# Side-chain replacements at an antibody interface with a restriction endonuclease

## The starting design and its pose

The starting design is an antibody Fv, made of heavy (HC) and light (LC) variable domains, modelled against a bacterial restriction endonuclease.

Target sequence: MLRIDTVLTNQELMDVFKCGNAGGMRRSKKTNSLVLIFDHTKHLYDDVWKGDTLHYTGMGAEGEQQLDFQQNKTLVESRTNGVKVHLFEVFEPKKYSYIGEVYLADEPYQEKQKDKNGLLRNVWIFPLKRK

Starting design: VH: QVQLQQSGAELARPGASVKLSCKASGYTSTSLDSNWVKQRTGQGLEWIGEIFPVIDLAYYNEKFKGKATLTADKSSSTAYMQLSSLTSEDSAVYFCTRSSLGGIASGNYFAYWGQGTLVTVSA VL: QAVVTQESALTTSPGETVTLTCRSSTGAVTSYNYANWVQEKPDHLFTGLIGGASNRVPGVPARFSGSLIGDKAALTITGAQTEDEAIYFCALLLGTDLVFGGGTKLTVL

Predicted structure:
């Protein structure tokens, strides 16, 4: 298995996990996994580590986010659906650092953040811890 | 089911090199990483290194850096380990291992084992 | 040098529950150490049992389970059988290296 802090390119990440090439939440049915990207270089979402817990913002760039939308649903159900969740952090463009496997440690909650148009909307926040 | 077939026993002189092979069969799995393990009589097990062929990435036990070189041929599902500058301390049985189908997620490094290859280094 | 320590030998009886432990000289064993358990039977017959501390290899009997107990990884055999007599190795990821313990010889009488 990949070691913590192994750095991959986007293509290498796709080759390992058999997932898509874009987005912060990438599902792969072939590996039965969900890859999460925390990209520090883009500041598109207010993802943040609070102690040992990552507060990860769900999918949906515009308007109200839905908990049952696409990979938000995959993540909220990850306690029971058998899908393994893997976290990468990007500290420099095009360099994906492997953080390890994570799990949903608490119930998702809502908070207000601006959407891509600057309008306040509710987003879903997933509290994640390292396994 | 994954089956791992290793190359035959090696008899070599000190200072020589040998290249061991490990061919996997039986899966359409996404996990192709291989580990190599050394067992000397009465000495237990030592991890040598791991190769991740899909991205040509290898991790080595520091003790075996410069001694072992891991490579792979993705098209034939075959992993290789070359041992160089052989000494009597290199006489052992060498095993290849593979992760399970969920190995990326599970950290299951040693799910499947080959039959072992005996290397004998004699003066 | 990091050392992984296991009981050298344990004895149990058919039907009993036995627990083997695995600890690290570098600190408590956590999920980041991805404990693996491997069974060795005579003539170098190795079988993977558990990876990632608790994930059973497909086809391994359900009586084998892995867990983290206190500061250690543990392999529990619930209802031991005579064919479980073997040497059991654990391996831990410590830094970038996988490190094997010395093995536990389990006798089933």
């Amino acid at each position: 298995m990949l070691r913590i802090d192994t750095v991959l390119t986007n293509q290498e990440l796709m080759d390992v996990f058999k997932c898509g090439n874009a987005g912060g939440m990438r599902r792969s049915k072939k590996t039965n996994s969900l890859v999460l990207i925390f990209d520090h270089t883009k500041h598109l979402y207010d993802d943040v580590w609070k102690g040992d817990t990552l507060h990860y913002t769900g999918m949906g760039a515009e308007g109200e986010q839905q908990l049952d939308f696409q990979q938000n649903k995959t993540l909220v159900e990850s306690r029971t659906n058998g899908v393994k969740v893997h976290l990468f952090e990007v500290f420099e463009p095009k360099k994906y650092s492997y953080i390890g496997e994570v799990y949903l440690a608490d119930e998702p909650y809502q908070e207000k953040q601006k959407d891509k148009n600057g309008l306040l909307r509710n987003v879903w926040i997933f509290p994640l811890k390292r396994k | 089911q994954v089956q791992l077939q290793q190359s035959g026993a090696e008899l070599a002189r000190p200072g020589a090199s040998v290249k061991l092979s490990c061919k996997a069969s039986g899966y359409t799995s996404t996990s192709l990483d291989s580990n190599w393990v050394k067992q000397r009589t009465g000495q237990g097990l030592e991890w040598i290194g791991e190769i991740f062929p899909v991205i040509d990435l290898a991790y080595y036990n520091e003790k075996f850096k410069g001694k072992a070189t891991l490579t792979a041929d993705k098209s034939s599902s075959t992993a290789y380990m070359q041992l160089s500058s052989l000494t009597s301390e290199d006489s052992a049985v060498y095993f290849c291992t593979r992760s399970s189908l969920g190995g990326i997620a599970s950290g299951n490094y040693f799910a499947y084992w080959g039959q072992g290859t005996l290397v004998t280094v004699s003066a | 040098q990091a050392v992984v320590t296991q009981e050298s030998a344990l004895t149990t009886s058919p039907g009993e529950t036995v627990t083997l432990t695995c600890r690290s000289s570098t600190g408590a064993v956590t999920s980041y150490n991805y404990a693996n358990w491997v069974q060795e039977k005579p003539d170098h017959l190795f079988t993977g049992l558990i990876g990632g501390a608790s994930n059973r290899v497909p086809g391994v009997p359900a009586r084998f389970s892995g867990s983290l107990i206190g500061d250690k990884a543990a392999l529990t055999i619930t209802g031991a059988q005579t064919e479980d007599e073997a040497i059991y190795f654990c391996a831990l990821l410590l830094g970038t290296d996988l490190v094997f313990g010395g093995g536990t010889k389990l006798t089933v009488l």

Numbering is sequential along each chain and follows no antibody scheme. Binder residues carry an HC or LC label, and unlabelled residues belong to the target. All structures and changes in binding described here are computed predictions, not measurements.

The Fv sits over the target's first three residues. HC E50 hydrogen-bonds to the M1 backbone and forms a salt bridge with R3, which also meets HC Y59, LC L93 and LC T96. HC Y109 rests against M1 and HC F52 against L2. Nearby, HC V54, HC I55 and HC I104 cover a helix bearing E12, D15, V16 and F17, while LC Y32 reaches R130. This design is the current lead at the outset.

## Around target M1, L2 and R3

The first design combines HC D33R, HC L57D, HC Y59D and HC Y109F. In the lead, HC Y59 lies against R3 and hydrogen-bonds to its backbone and to T6. HC Y109 rests on M1, HC D33 grazes M1, and HC L57 grazes L2 and T6. The design ranks lower and has no reliable pose. Losing the HC Y59 contacts is one plausible cause among four replacements.

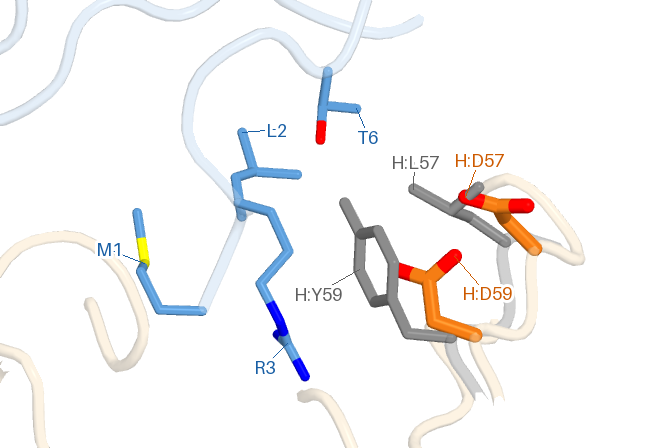
HC Y59D and HC L57D with target M1, L2, R3 and T6, showing old side chains in gray, new ones in orange and target residues in blue. Dashes in these pictures mark polar contacts in a single prediction; only those that persist from model to model count as bonds in the text.

Next come HC T30Y, HC D33R, HC G107F and LC Y34K. HC T30 has no lasting contact, HC D33 and HC G107 skim M1, and LC Y34 skims E101. The calculation disfavors this set and leaves its placement uncertain. Larger side chains may crowd M1.

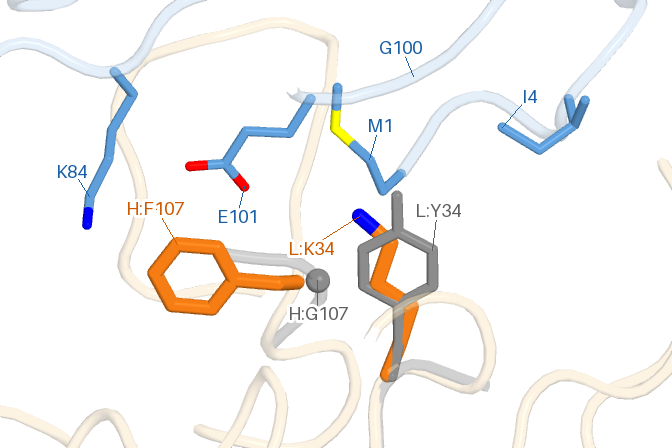
LC Y34K and HC G107F with target M1, K84 and E101.

Another design carries HC T30I, HC G103T, LC Y32I and LC L93I. HC T30 is clear of the target and HC G103 just reaches M1, whereas LC Y32 leans on R130 and LC L93 on R3. It is expected to be a weaker binder. No dependable pose emerges, but the branched LC isoleucines may fit poorly against the two target arginines.

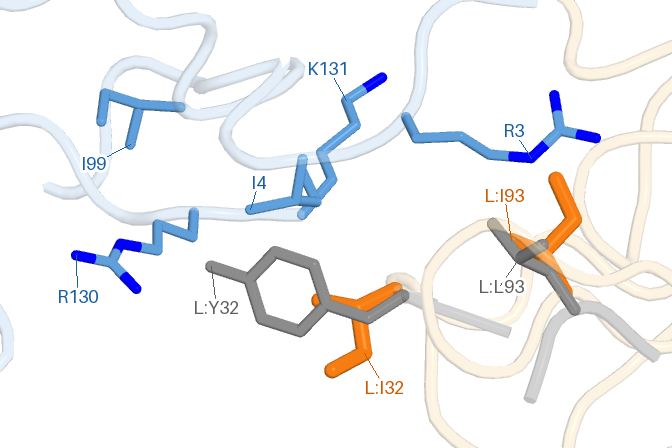
LC Y32I and LC L93I with target R3, R130 and K131.

HC D33N and LC L98K replace residues that lightly touch M1 and R3, respectively. The pair ranks lower, with its contacts unresolved. Both replacements make the binder more positive near R3, which may be unfavorable.

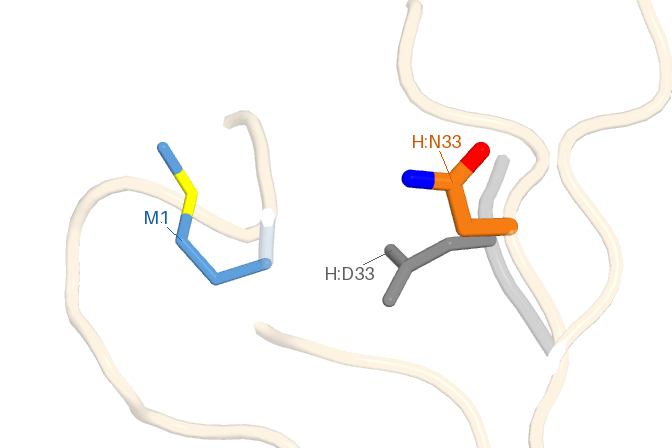
HC D33N with target M1.

HC L57E alone puts an acid where leucine brushes L2 and T6. This design is disfavored by the calculation and cannot be placed with confidence. A charge beside the nonpolar L2 may be costly to shield from water.

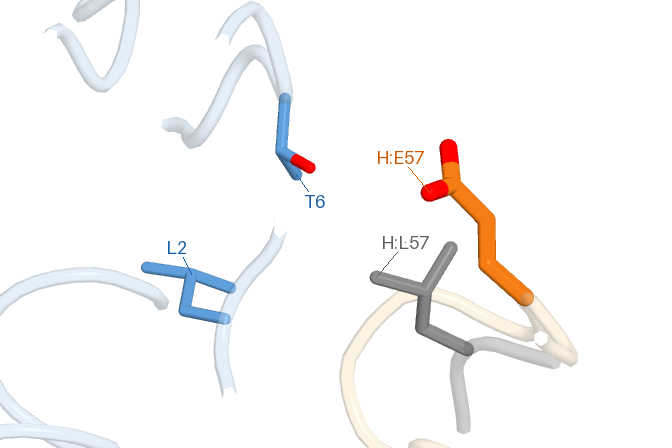
HC L57E with target L2 and T6.

## The target helix and chain ends

HC D33E, HC L57I, HC I104R and LC Y32W are made together. HC I104 covers V16 and F17, and LC Y32 meets R130. HC D33 has marginal contact with M1, as HC L57 does with L2 and T6. A weaker binder is expected. Without a trustworthy pose, placing arginine on a hydrophobic patch is only one candidate explanation.

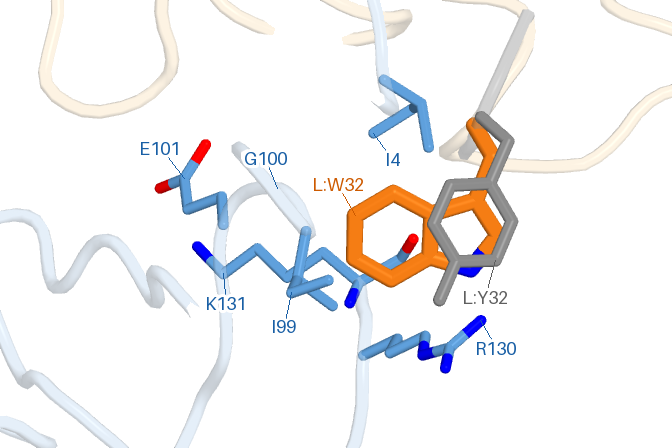
LC Y32W with target I99, E101, R130 and K131.

The next design has HC F52W, HC Y59M, HC A105K and LC S31H. HC F52 sits against L2, and HC Y59 bonds to the R3 backbone and T6. HC A105 skirts M1, K84, H86 and E101, while LC S31 skirts K131. The design ranks lower, and its geometry is uncertain. Methionine lacks the tyrosine hydroxyl, and tryptophan may be too bulky beside L2.

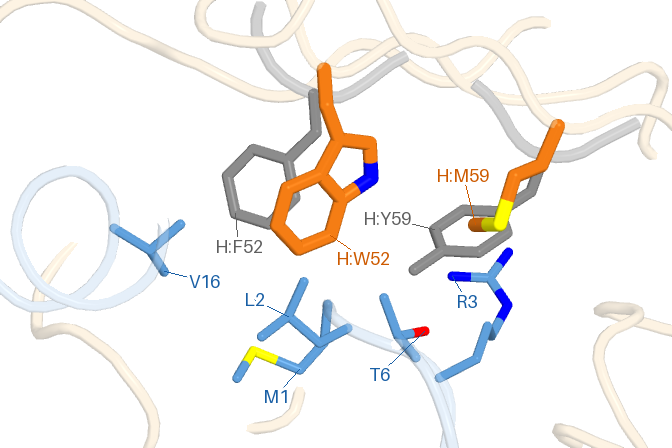
HC F52W and HC Y59M with target M1, L2, R3 and T6.

HC T30N, HC V54D, LC S31A and LC L98Q alter one firm contact, that of HC V54 with D15. LC S31 grazes K131, LC L98 grazes R3, and HC T30 has no steady partner. The calculation disfavors the combination and settles on no pose. Repulsion between the new aspartate and D15 could contribute.

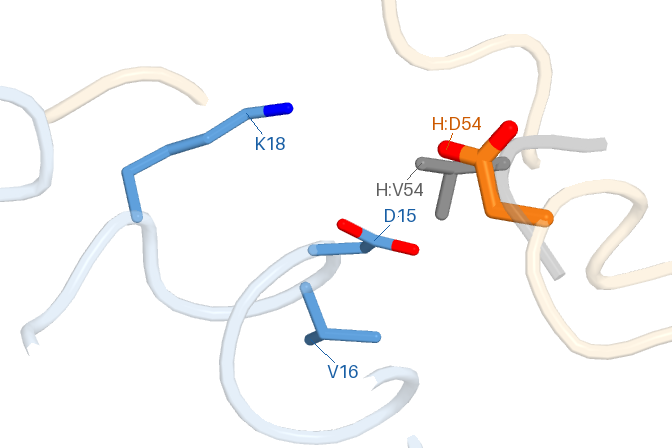
HC V54D with target D15, V16 and K18.

A further design joins HC D33E, HC Y59G, HC Y109F and LC L98F. HC Y59 holds R3 and T6, HC Y109 meets M1, and HC D33 and LC L98 brush M1 and R3, respectively. It is expected to be a weaker binder, and its contacts cannot be assigned. Removing the whole HC Y59 side chain is a likely cost, though it is not isolated.

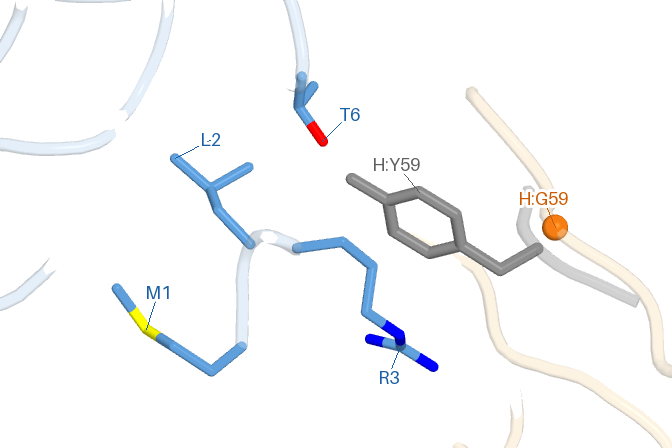
HC Y59G with target L2, R3 and T6.

HC D33F, on its own, swaps the small acid at the edge of M1 for an aromatic ring. It ranks lower, without a reliable pose. Designs with arginine, asparagine or glutamate here also rank lower, albeit alongside other replacements, which suggests that both the charge and the short reach of aspartate matter.

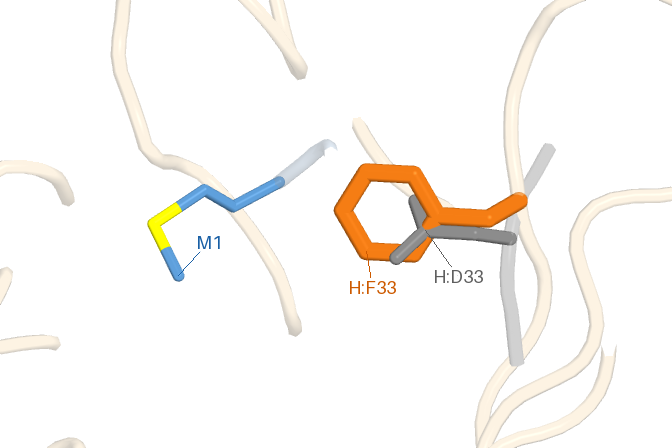
HC D33F with target M1.

HC I55R replaces only the isoleucine lying against E12 and V16. The calculation disfavors it and gives no clear placement. Arginine could in principle pair with E12, but compact nonpolar contact with V16 appears to be worth more. The starting design remains the current lead.

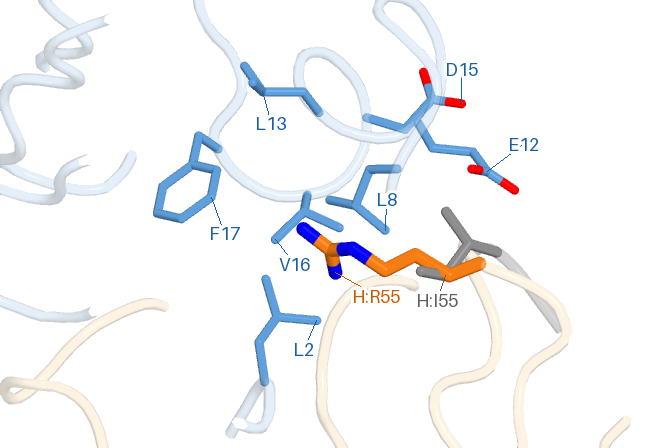
HC I55R with target E12, D15, V16 and F17.

## The light chain edge and the HC loops

HC S106D and LC Y32R change a serine with no lasting contact and the tyrosine resting on R130. This design ranks higher and becomes the current lead, so both replacements carry forward. LC R32 lies along K131 and hydrogen-bonds to its backbone, and LC Y34 now presses against E101. HC D106 still has no steady partner. Arginine may suit the exposed backbone oxygens at the end of the modelled chain, although neither replacement is tested alone.

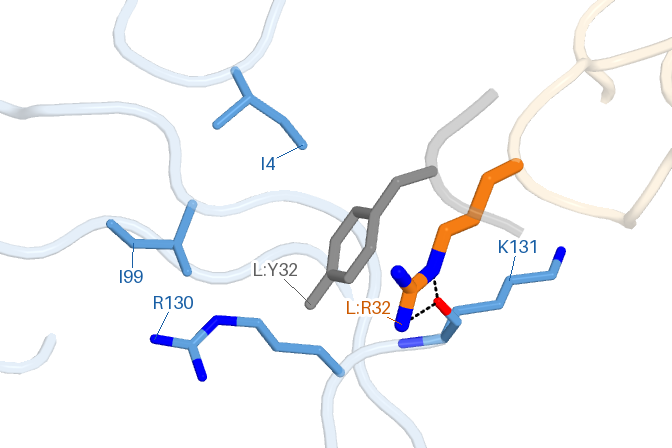
LC Y32R with target I4, I99, R130 and K131.

HC L57F, HC Y59D, LC Y34F and LC T96I are then applied to this lead. HC L57 skims L2, T6 and L8, while HC Y59 contacts L2 and R3 and bonds to the R3 backbone and T6. LC Y34 touches M1 and E101, hydrogen-bonding to the latter, and the LC T96 backbone bonds to R3. The design ranks far lower and is dropped. Its pose is uncertain, but losing two hydrogen-bonding tyrosine hydroxyls plausibly contributes.

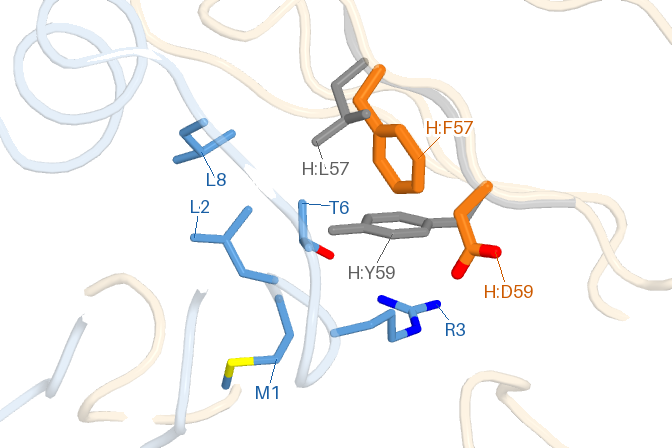
HC Y59D and HC L57F with target L2, R3, T6 and L8.

Another set comprises HC S31D, HC F52I, HC I104V and HC A105G. In the lead, HC S31 has no steady contact, HC F52 covers M1 and L2, HC I104 covers V16 and F17, and HC A105 grazes T31 and K84. The result is expected to be a much stronger binder, and all four replacements pass into the current lead. HC D31 forms a salt bridge with K18, and HC I52 retains M1 and L2. HC V104 meets F17 and T31, HC G105 brushes M1, and LC T96 gains close contact with R3. The new charge pair and a closer fit from smaller side chains may both help, but their shares cannot be separated.

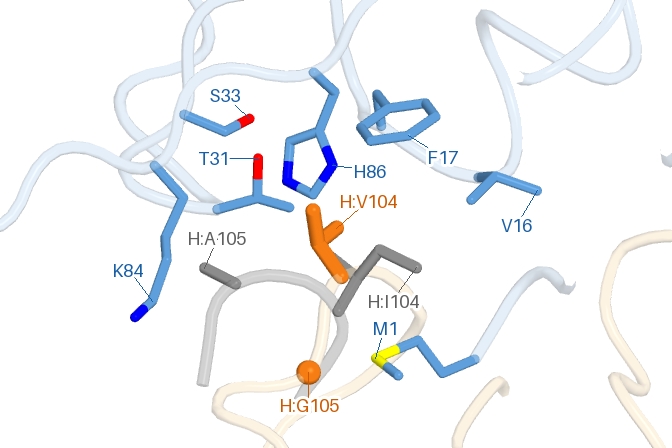
HC I104V and HC A105G with target M1, V16, F17 and T31.

HC Y109F alone removes the hydroxyl from the ring resting on M1. The design is favored by the calculation and becomes the current lead. HC F109 keeps the M1 contact, and LC R32 gains a hydrogen bond to the R130 backbone. A less polar ring may suit methionine, though the contacts do not explain the change in the light chain. The two earlier designs containing HC Y109F may have suffered from their other replacements, including those at HC D33 and HC Y59.

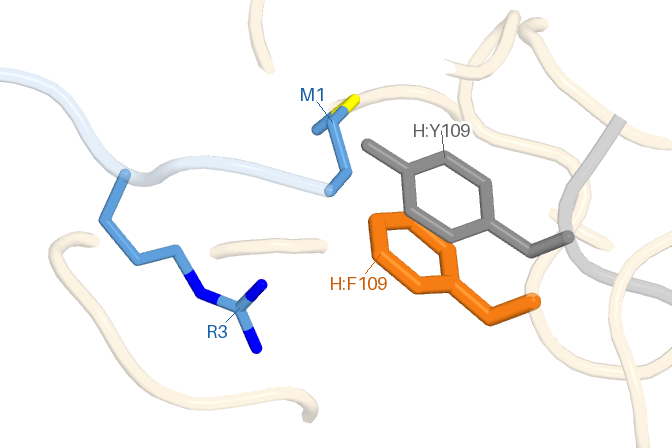
HC Y109F with target M1 and R3.

## The interface as a whole

This last design is the best overall and ranks far higher than the start. It carries HC S31D, HC F52I, HC I104V, HC A105G, HC S106D, HC Y109F and LC Y32R, and its interface is predicted with confidence.

Final design: VH: QVQLQQSGAELARPGASVKLSCKASGYTSTDLDSNWVKQRTGQGLEWIGEIIPVIDLAYYNEKFKGKATLTADKSSSTAYMQLSSLTSEDSAVYFCTRSSLGGVGDGNFFAYWGQGTLVTVSA VL: QAVVTQESALTTSPGETVTLTCRSSTGAVTSRNYANWVQEKPDHLFTGLIGGASNRVPGVPARFSGSLIGDKAALTITGAQTEDEAIYFCALLLGTDLVFGGGTKLTVL

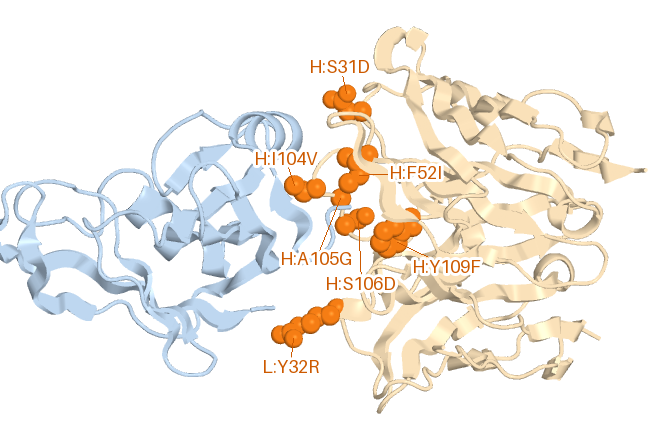
The final complex, with the target in pale blue, the binder in pale orange and side chains that differ from the start as orange spheres.

The predictions favor a binder built around target M1, L2 and R3. The acids HC D33 and HC E50 hydrogen-bond to the M1 backbone, and HC E50 also pairs with R3. Nonpolar or aromatic side chains at HC I52, HC F109 and LC Y34 surround M1. HC Y59 supplies a ring and a hydroxyl for R3 and T6, while LC L93 and LC T96 flank R3.

Along the target helix, the calculation prefers compact hydrophobic residues at HC V54, HC I55 and HC V104. At the edges, the higher-ranking designs place an acid at HC position 31 for K18 and an arginine at LC position 32 for the R130 and K131 backbone, though each arrives with other replacements.

The clearest things to avoid, as judged by single replacements, are phenylalanine at HC position 33, glutamate at HC position 57 and arginine at HC position 55. More broadly, every design that replaces HC D33 or HC Y59 ranks lower, so the predictions favor keeping both.